Target, a BLUF domain-containing protein from Stenotrophomonas: MPLRAVAYVSEATRNLPAERLQQLVADAMLFNASVDVTGVLLFDGTRFLQYIEGPEAGVSAAYTRILAAGSHSGLVELNRGRVGRRQFPHWRMHSVRVDELALGKIAISDWTGFVRSASALASGTSALDRLQSAAQSPPGPGEGRLLEQDEPVAR

Starting minibinder: SATSRIISLLFKFYGEAKKYDFEAFQLGKKSMDAFLNYLAEKTEKRRKKAIKLLKEYYPLATKVLKENGDYDNLKDFINFYEFAENKLAQ

This is the structural model for those sequences.
Amino acid sequence: MPLRAVAYVSEATRNLPAERLQQLVADAMLFNASVDVTGVLLFDGTRFLQYIEGPEAGVSAAYTRILAAGSHSGLVELNRGRVGRRQFPHWRMHSVRVDELALGKIAISDWTGFVRSASALASGTSALDRLQSAAQSPPGPGEGRLLEQDEPVAR
Amino acid sequence: SATSRIISLLFKFYGEAKKYDFEAFQLGKKSMDAFLNYLAEKTEKRRKKAIKLLKEYYPLATKVLKENGDYDNLKDFINFYEFAENKLAQ
């Protein structure tokens, strides 16, 4: 089965309580597991940036749920399409708090074709490279995490 | 904060440009990048570049919104532009 991916940026609902945000992320992890979707969610205190990947039916169902969610608005789709392999195969939703400059730079990066640094057209780091770096950064010291973050463990 | 609001509005109009016109989208990307660079290090050179690119983006963004009949977003964009230009001029 070919894999598909979607990436977007959106604005979180104003004054979203941290506990409600944690519940939304937990619910998303359960849903993604049920449809074989993996991905990363970034939050900068105001905006979400998310990348999801998986089988077409799973990604379509997950994205429909995202588009209907009342937790955010003003969604800007960065790209959608086929991917050759999963970029984040070990996480149903890896959630990371980042600063607004980091999220912004990732959002405006090159999302074309969901490719890595091998893109000859980009003079800088691709969006997926930057997203991978942000996903591997340790969360702030017990603060700002959306959910308890699974460390990439040797498995 | 005022900075976060400016970033959110830039994303809004960057997204609108992407919907309608590839050239406007690319200029919106450059304007956003220059603004983010200024926020990372607030120098006079970076401030002037952010202002310059915002001023270049404005006529293309307004033309694209008008051509697509998106007058609600056109009004919002004009108000945003005036706010952003004043903030960057300080």

All structures and effects on binding described here are computed, not measured experimentally.

## Candidate 1: L39→M

Binder L39, on helix 2, only grazes target L101. L39→M is predicted to help binding and enters the baseline. Methionine packs against L101, probably because its longer, flexible side chain reaches a nonpolar surface that leucine cannot fully engage.

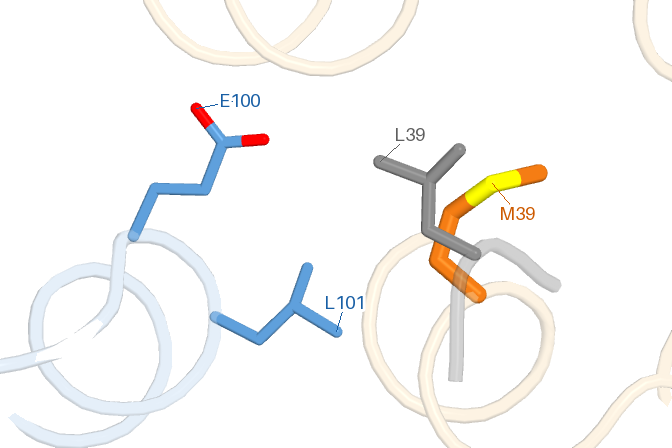
L39→M beside target E100 and L101, with the old side chain gray, the new one orange and target residues blue. The close-ups each come from a single predicted structure, whose polar contacts are dashed; the text follows the consensus of the predictions, so the two can differ.

## Candidate 2: T3→H and I7→W

On binder helix 1, T3 skims target E100 and L101, while I7 rests against target R47 and E100. Predicted binding falls far behind the baseline. No reliable pose emerges; tryptophan may be too bulky here, although the histidine could also contribute.

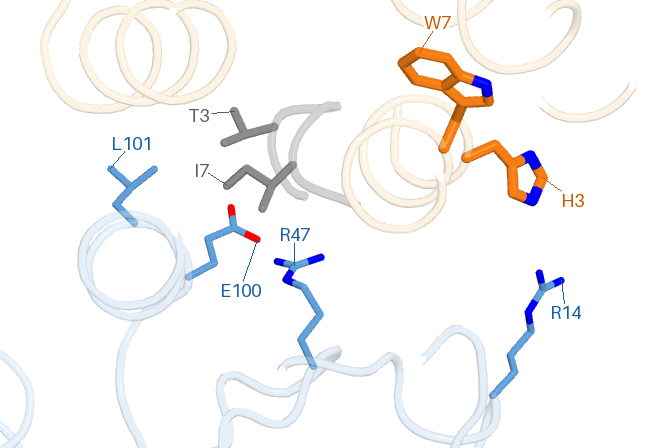
T3→H and I7→W laid onto the baseline pose, near target R14, R47, E100 and L101.

## Candidate 3: L10→F and E82→K

Neither binder L10 (helix 1) nor E82 (helix 4) touches the target consistently. The variant is predicted to bind much more strongly, and both substitutions join the baseline. The new residues also lack steady contacts, and binder F11 loses its packing against target G104. The contacts do not explain the gain, and neither substitution can be credited alone.

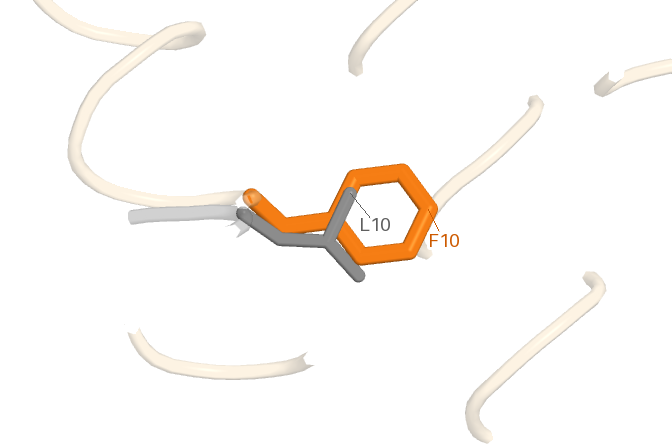
L10→F, with no target residue close enough to draw.

## Candidate 4: S8→E and F11→V

On helix 1, binder S8 hydrogen-bonds to target R47, and F11 lies against target V9, R47, L103 and A107. After these substitutions, the modelled binder holds the target more loosely than the baseline does. Glutamate sits against target E11, and valine contacts target V9 and V76. Binder M32 gains contact with target G104, while binder S4 loses a hydrogen bond to target E100. Repulsion between the glutamates and a smaller nonpolar side chain are both plausible costs.

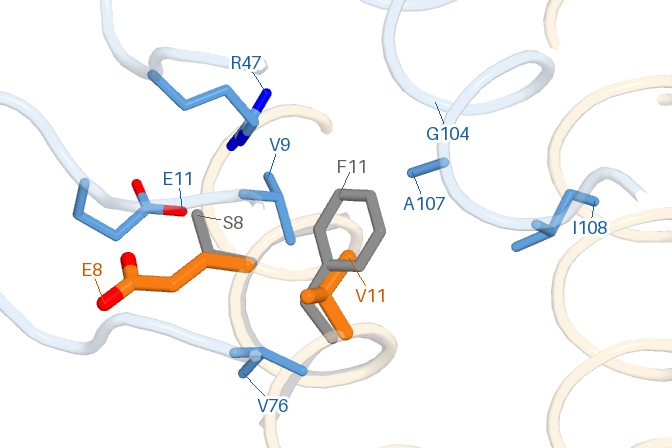
S8→E and F11→V among target V9, E11, R47, V76 and A107.

## Candidate 5: L36→H

Binder L36, on helix 2, nestles against L101, G104 and K105 of a target helix. When L36→H is introduced, the predicted complex is much weaker. The binder cannot be placed reliably, suggesting that a polar ring fits this patch poorly compared with an aliphatic side chain.

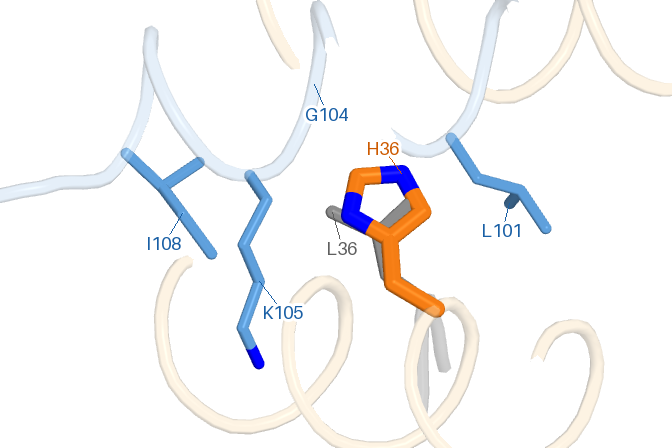
L36→H beside target L101, G104, K105 and I108.

## Candidate 6: S8→R and K18→M

Binder S8 hydrogen-bonds to target R47, and K18, further along helix 1, to the backbone of target E77 and L78. The pair is predicted to hurt binding severely. Arginine packs against target E11, methionine makes no lasting contact, and binder F11 loses target L103. Placing a large cation near R47 may be costly, but this is not separated from the loss of hydrogen bonds.

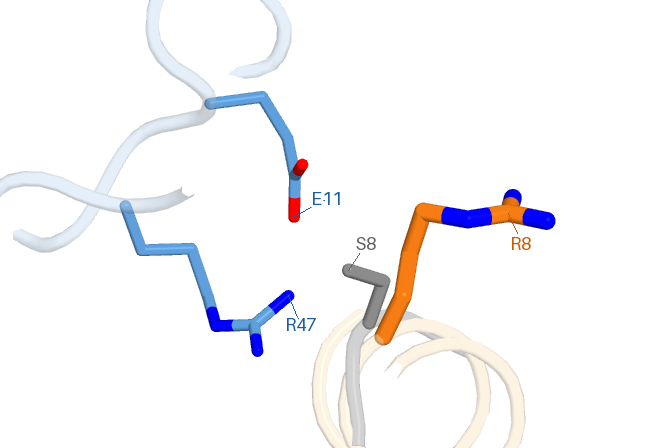
S8→R beside target E11 and R47.

## Candidate 7: G15→M

Binder G15, on helix 1, makes marginal contact with target V76. Computed binding by the G15→M variant trails that of the baseline. Methionine packs against V76, and binder K18 loses its hydrogen bond to the target E77 backbone. The added bulk may crowd a spot where the helix approaches a target strand.

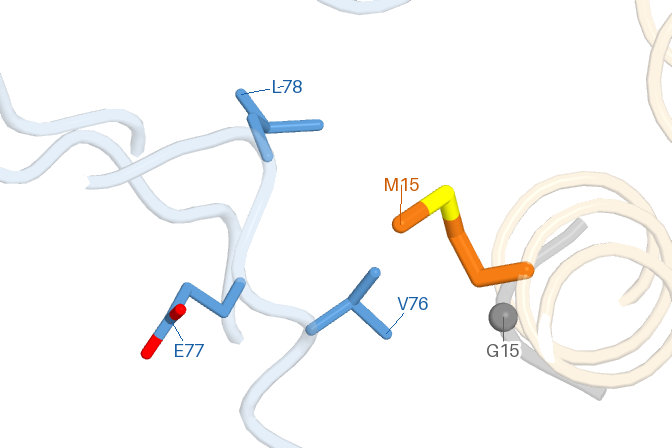
G15→M beside target V76, E77 and L78.

## Candidate 8: I7→E and F11→Y

Binder I7 contacts target R47 and E100, while F11 covers target V9, R47, L103 and A107. All told, the variant is expected to bind far more weakly. No dependable pose is found. Both substitutions add polar groups to packed positions, where shedding water is probably costly.

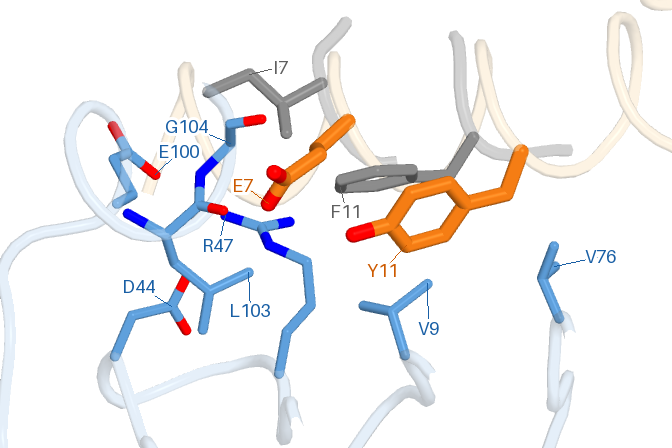
I7→E and F11→Y laid onto the baseline pose, near target V9, R47, E100 and L103.

## Candidate 9: D33→E and L36→Y

On helix 2, binder D33 forms a salt bridge with target K105 and touches target I108; binder L36 contacts target L101, G104 and K105. The variant's predicted hold on the target is much looser than the baseline's, and its placement is uncertain. Glutamate preserves the charge, so the bulky tyrosine is the likelier cause, though it is not tested alone.

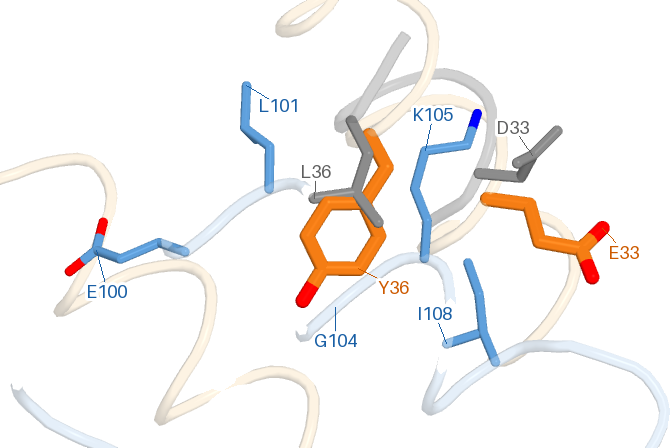
D33→E and L36→Y beside target L101, G104, K105 and I108.

## Candidate 10: I7→D and K29→Q

Binder I7 lies against target R47 and E100. Binder K29, on helix 2, packs against target I108 and hydrogen-bonds to its backbone. Predicted affinity drops sharply, with no well-defined pose. Aspartate may sacrifice nonpolar packing and repel E100, although losing the lysine could matter too.

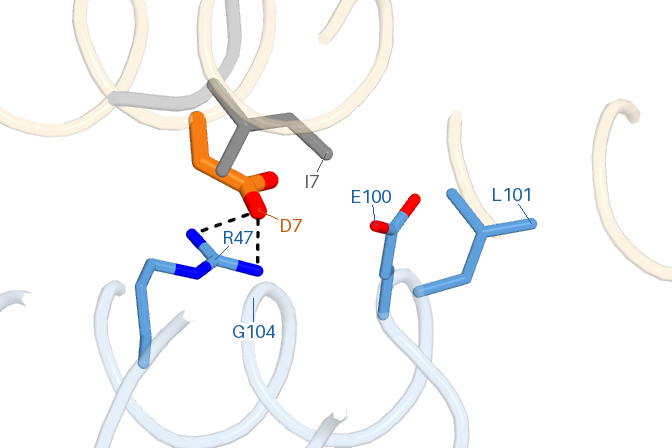
I7→D beside target R47, E100, L101 and G104.

## Candidate 11: K18→Q and A84→L

Binder K18 bonds to the backbone of target E77 and L78, whereas A84, on helix 4, has no steady target contact. With both substitutions, the modelled complex is about as tight, and the baseline stands. Glutamine only brushes E77 and L78, and leucine stays out of the interface. The lysine's hydrogen bonds therefore appear dispensable.

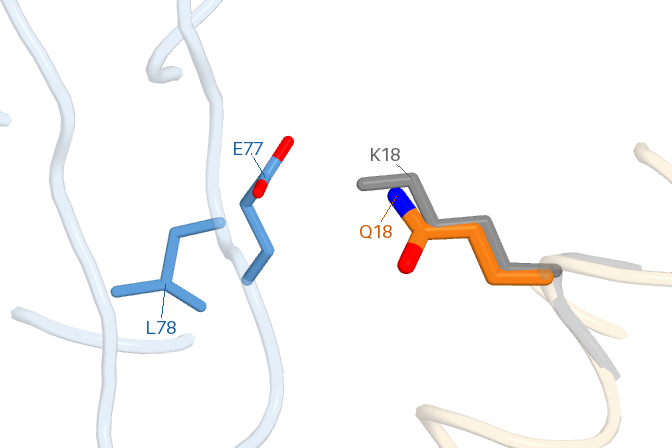
K18→Q beside target E77 and L78.

## Candidate 12: S1→Y and A40→V

Binder S1, at the N-terminus, lightly touches target E100, as A40 on helix 2 does target L101. The pair is predicted to impair binding. Tyrosine finds no stable partner, while valine packs against L101. These contacts offer no clear explanation for the decline.

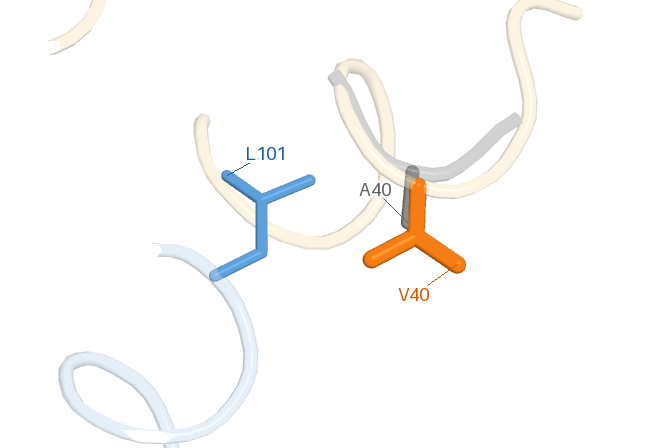
A40→V beside target L101.

## Candidate 13: F11→I and Y14→I

Binder F11 contacts target V9, R47, L103 and A107, and Y14, a turn away, skims target V76, L78, A107 and I108. Predicted binding surpasses that of the baseline, and both substitutions are carried forward. I11 packs against target V9, V76 and A107, while I14 just reaches target I108. Binder M32 gains contact with target G104, and binder K18 loses its bond to target E77. The smaller side chains may let the helices settle more favorably, but their separate contributions are unknown.

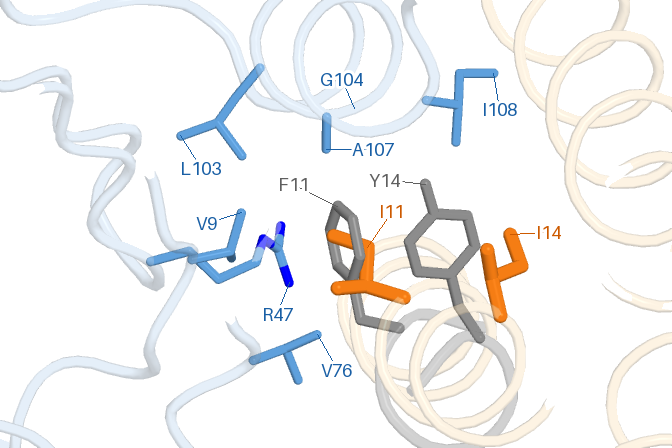
F11→I and Y14→I among target V9, R47, V76, L103, A107 and I108.

## Candidate 14: D33→Y

Binder D33 pairs with the charge of target K105 and contacts target I108. Overall, the D33→Y variant is predicted to bind about equally well, and it is not retained. Tyrosine lies against both residues, so its packing may offset the lost salt bridge.

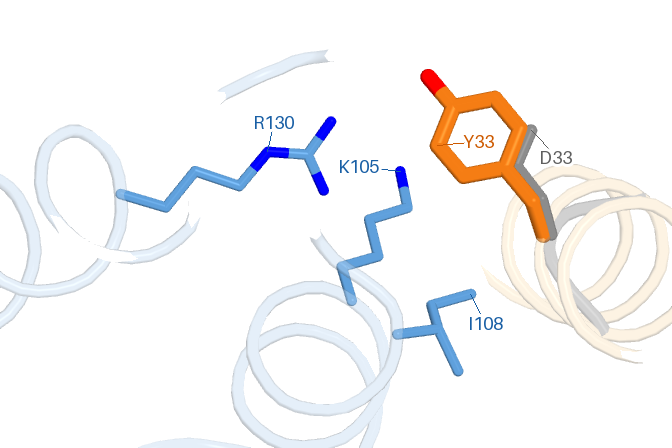
D33→Y beside target K105, I108 and R130.

## Candidate 15: E56→K and Y57→L

Binder E56 and Y57, on helix 3, make no persistent target contact. After substitution, the binder is expected to hold on about as tightly, leaving the baseline unchanged. Neither new residue engages the target, which likely explains the tolerance.

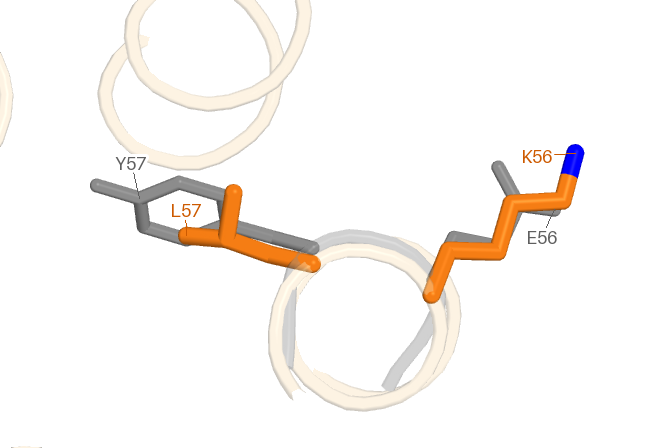
E56→K and Y57→L, with no target residue near enough to show.

## Candidate 16: T3→R and L36→Y

Binder T3 grazes target E100 and L101, and L36 sits against target L101, G104 and K105. The variant's computed affinity decreases greatly. Arginine forms a salt bridge with E100 and tyrosine keeps leucine's partners, but binder I11 loses target V76. The larger ring may wedge the surfaces apart, consistent with the other candidates that replace L36, though arginine's effect is not isolated.

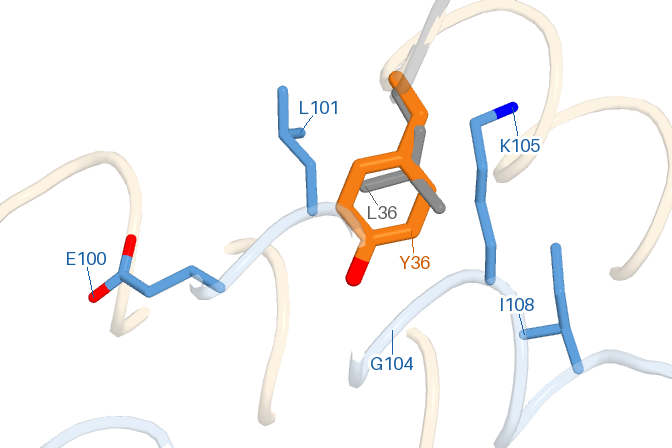
L36→Y beside target E100, L101, G104, K105 and I108.

## Candidate 17: T3→K and S4→L

Binder T3 lightly contacts target E100 and L101, while its neighbor S4 hydrogen-bonds to target T46, R47 and E100. When both are replaced, the predicted complex is weaker. Lysine forms a salt bridge with E100, and both new residues pack against it. Serine's hydrogen bonds disappear, and binder I7, I11 and L36 lose target E100, A107 and L101, respectively. The salt bridge apparently cannot offset these losses.

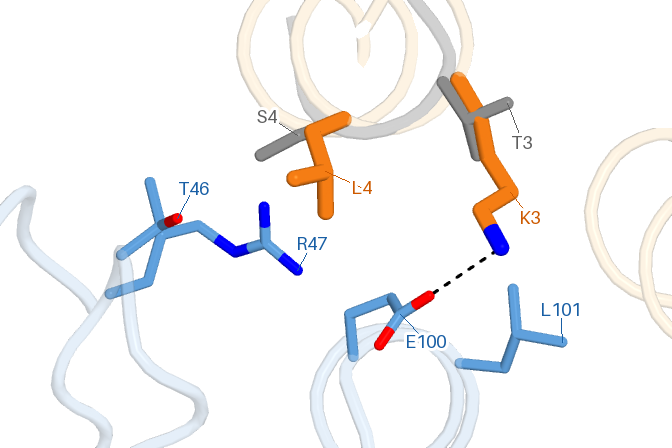
T3→K and S4→L beside target T46, R47, E100 and L101.

## Final design and target preferences

Candidate 13 is the best design overall. It carries L10→F, F11→I, Y14→I, L39→M and E82→K, has a confidently modelled interface, and is predicted to bind far better than the start.

Final sequence: SATSRIISLFIKFIGEAKKYDFEAFQLGKKSMDAFLNYMAEKTEKRRKKAIKLLKEYYPLATKVLKENGDYDNLKDFINFYKFAENKLAQ

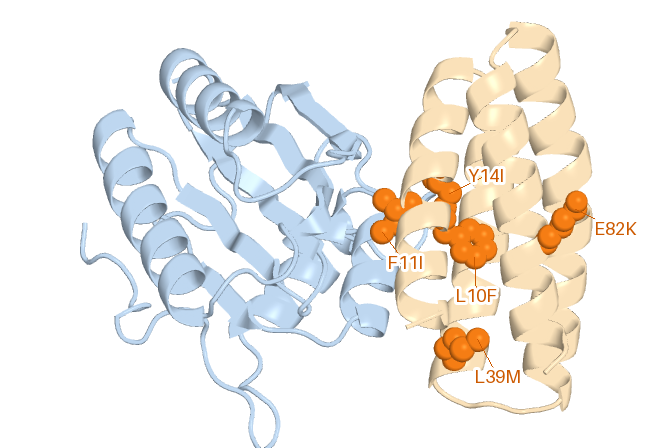
The final complex, with the target pale blue, the binder pale orange and side chains that differ from the start as orange spheres.

The predictions favor medium-sized nonpolar side chains on binder helices 1 and 2: I7 against target R47 and E100, I11 against target V9, V76 and A107, L36 against target L101, G104 and K105, and M39 reaching target L101. They also favor small hydrogen-bonding residues at binder positions 4 and 8, near target R47, and glycine over methionine at 15. Binder F10 and K82 are favored as a pair, for reasons the contacts do not reveal.

Binder K29, M32, D33 and N37 add contacts along target G104, K105 and I108. Binder position 33 accepts tyrosine, 18 accepts glutamine, and 56, 57 and 84 tolerate the substitutions tried. The predictions disfavor rings at 36 and, on evidence from paired substitutions only, acidic or very bulky residues at 7, long charged residues at 8 and leucine at 4. An added contact or salt bridge does not by itself ensure better predicted binding.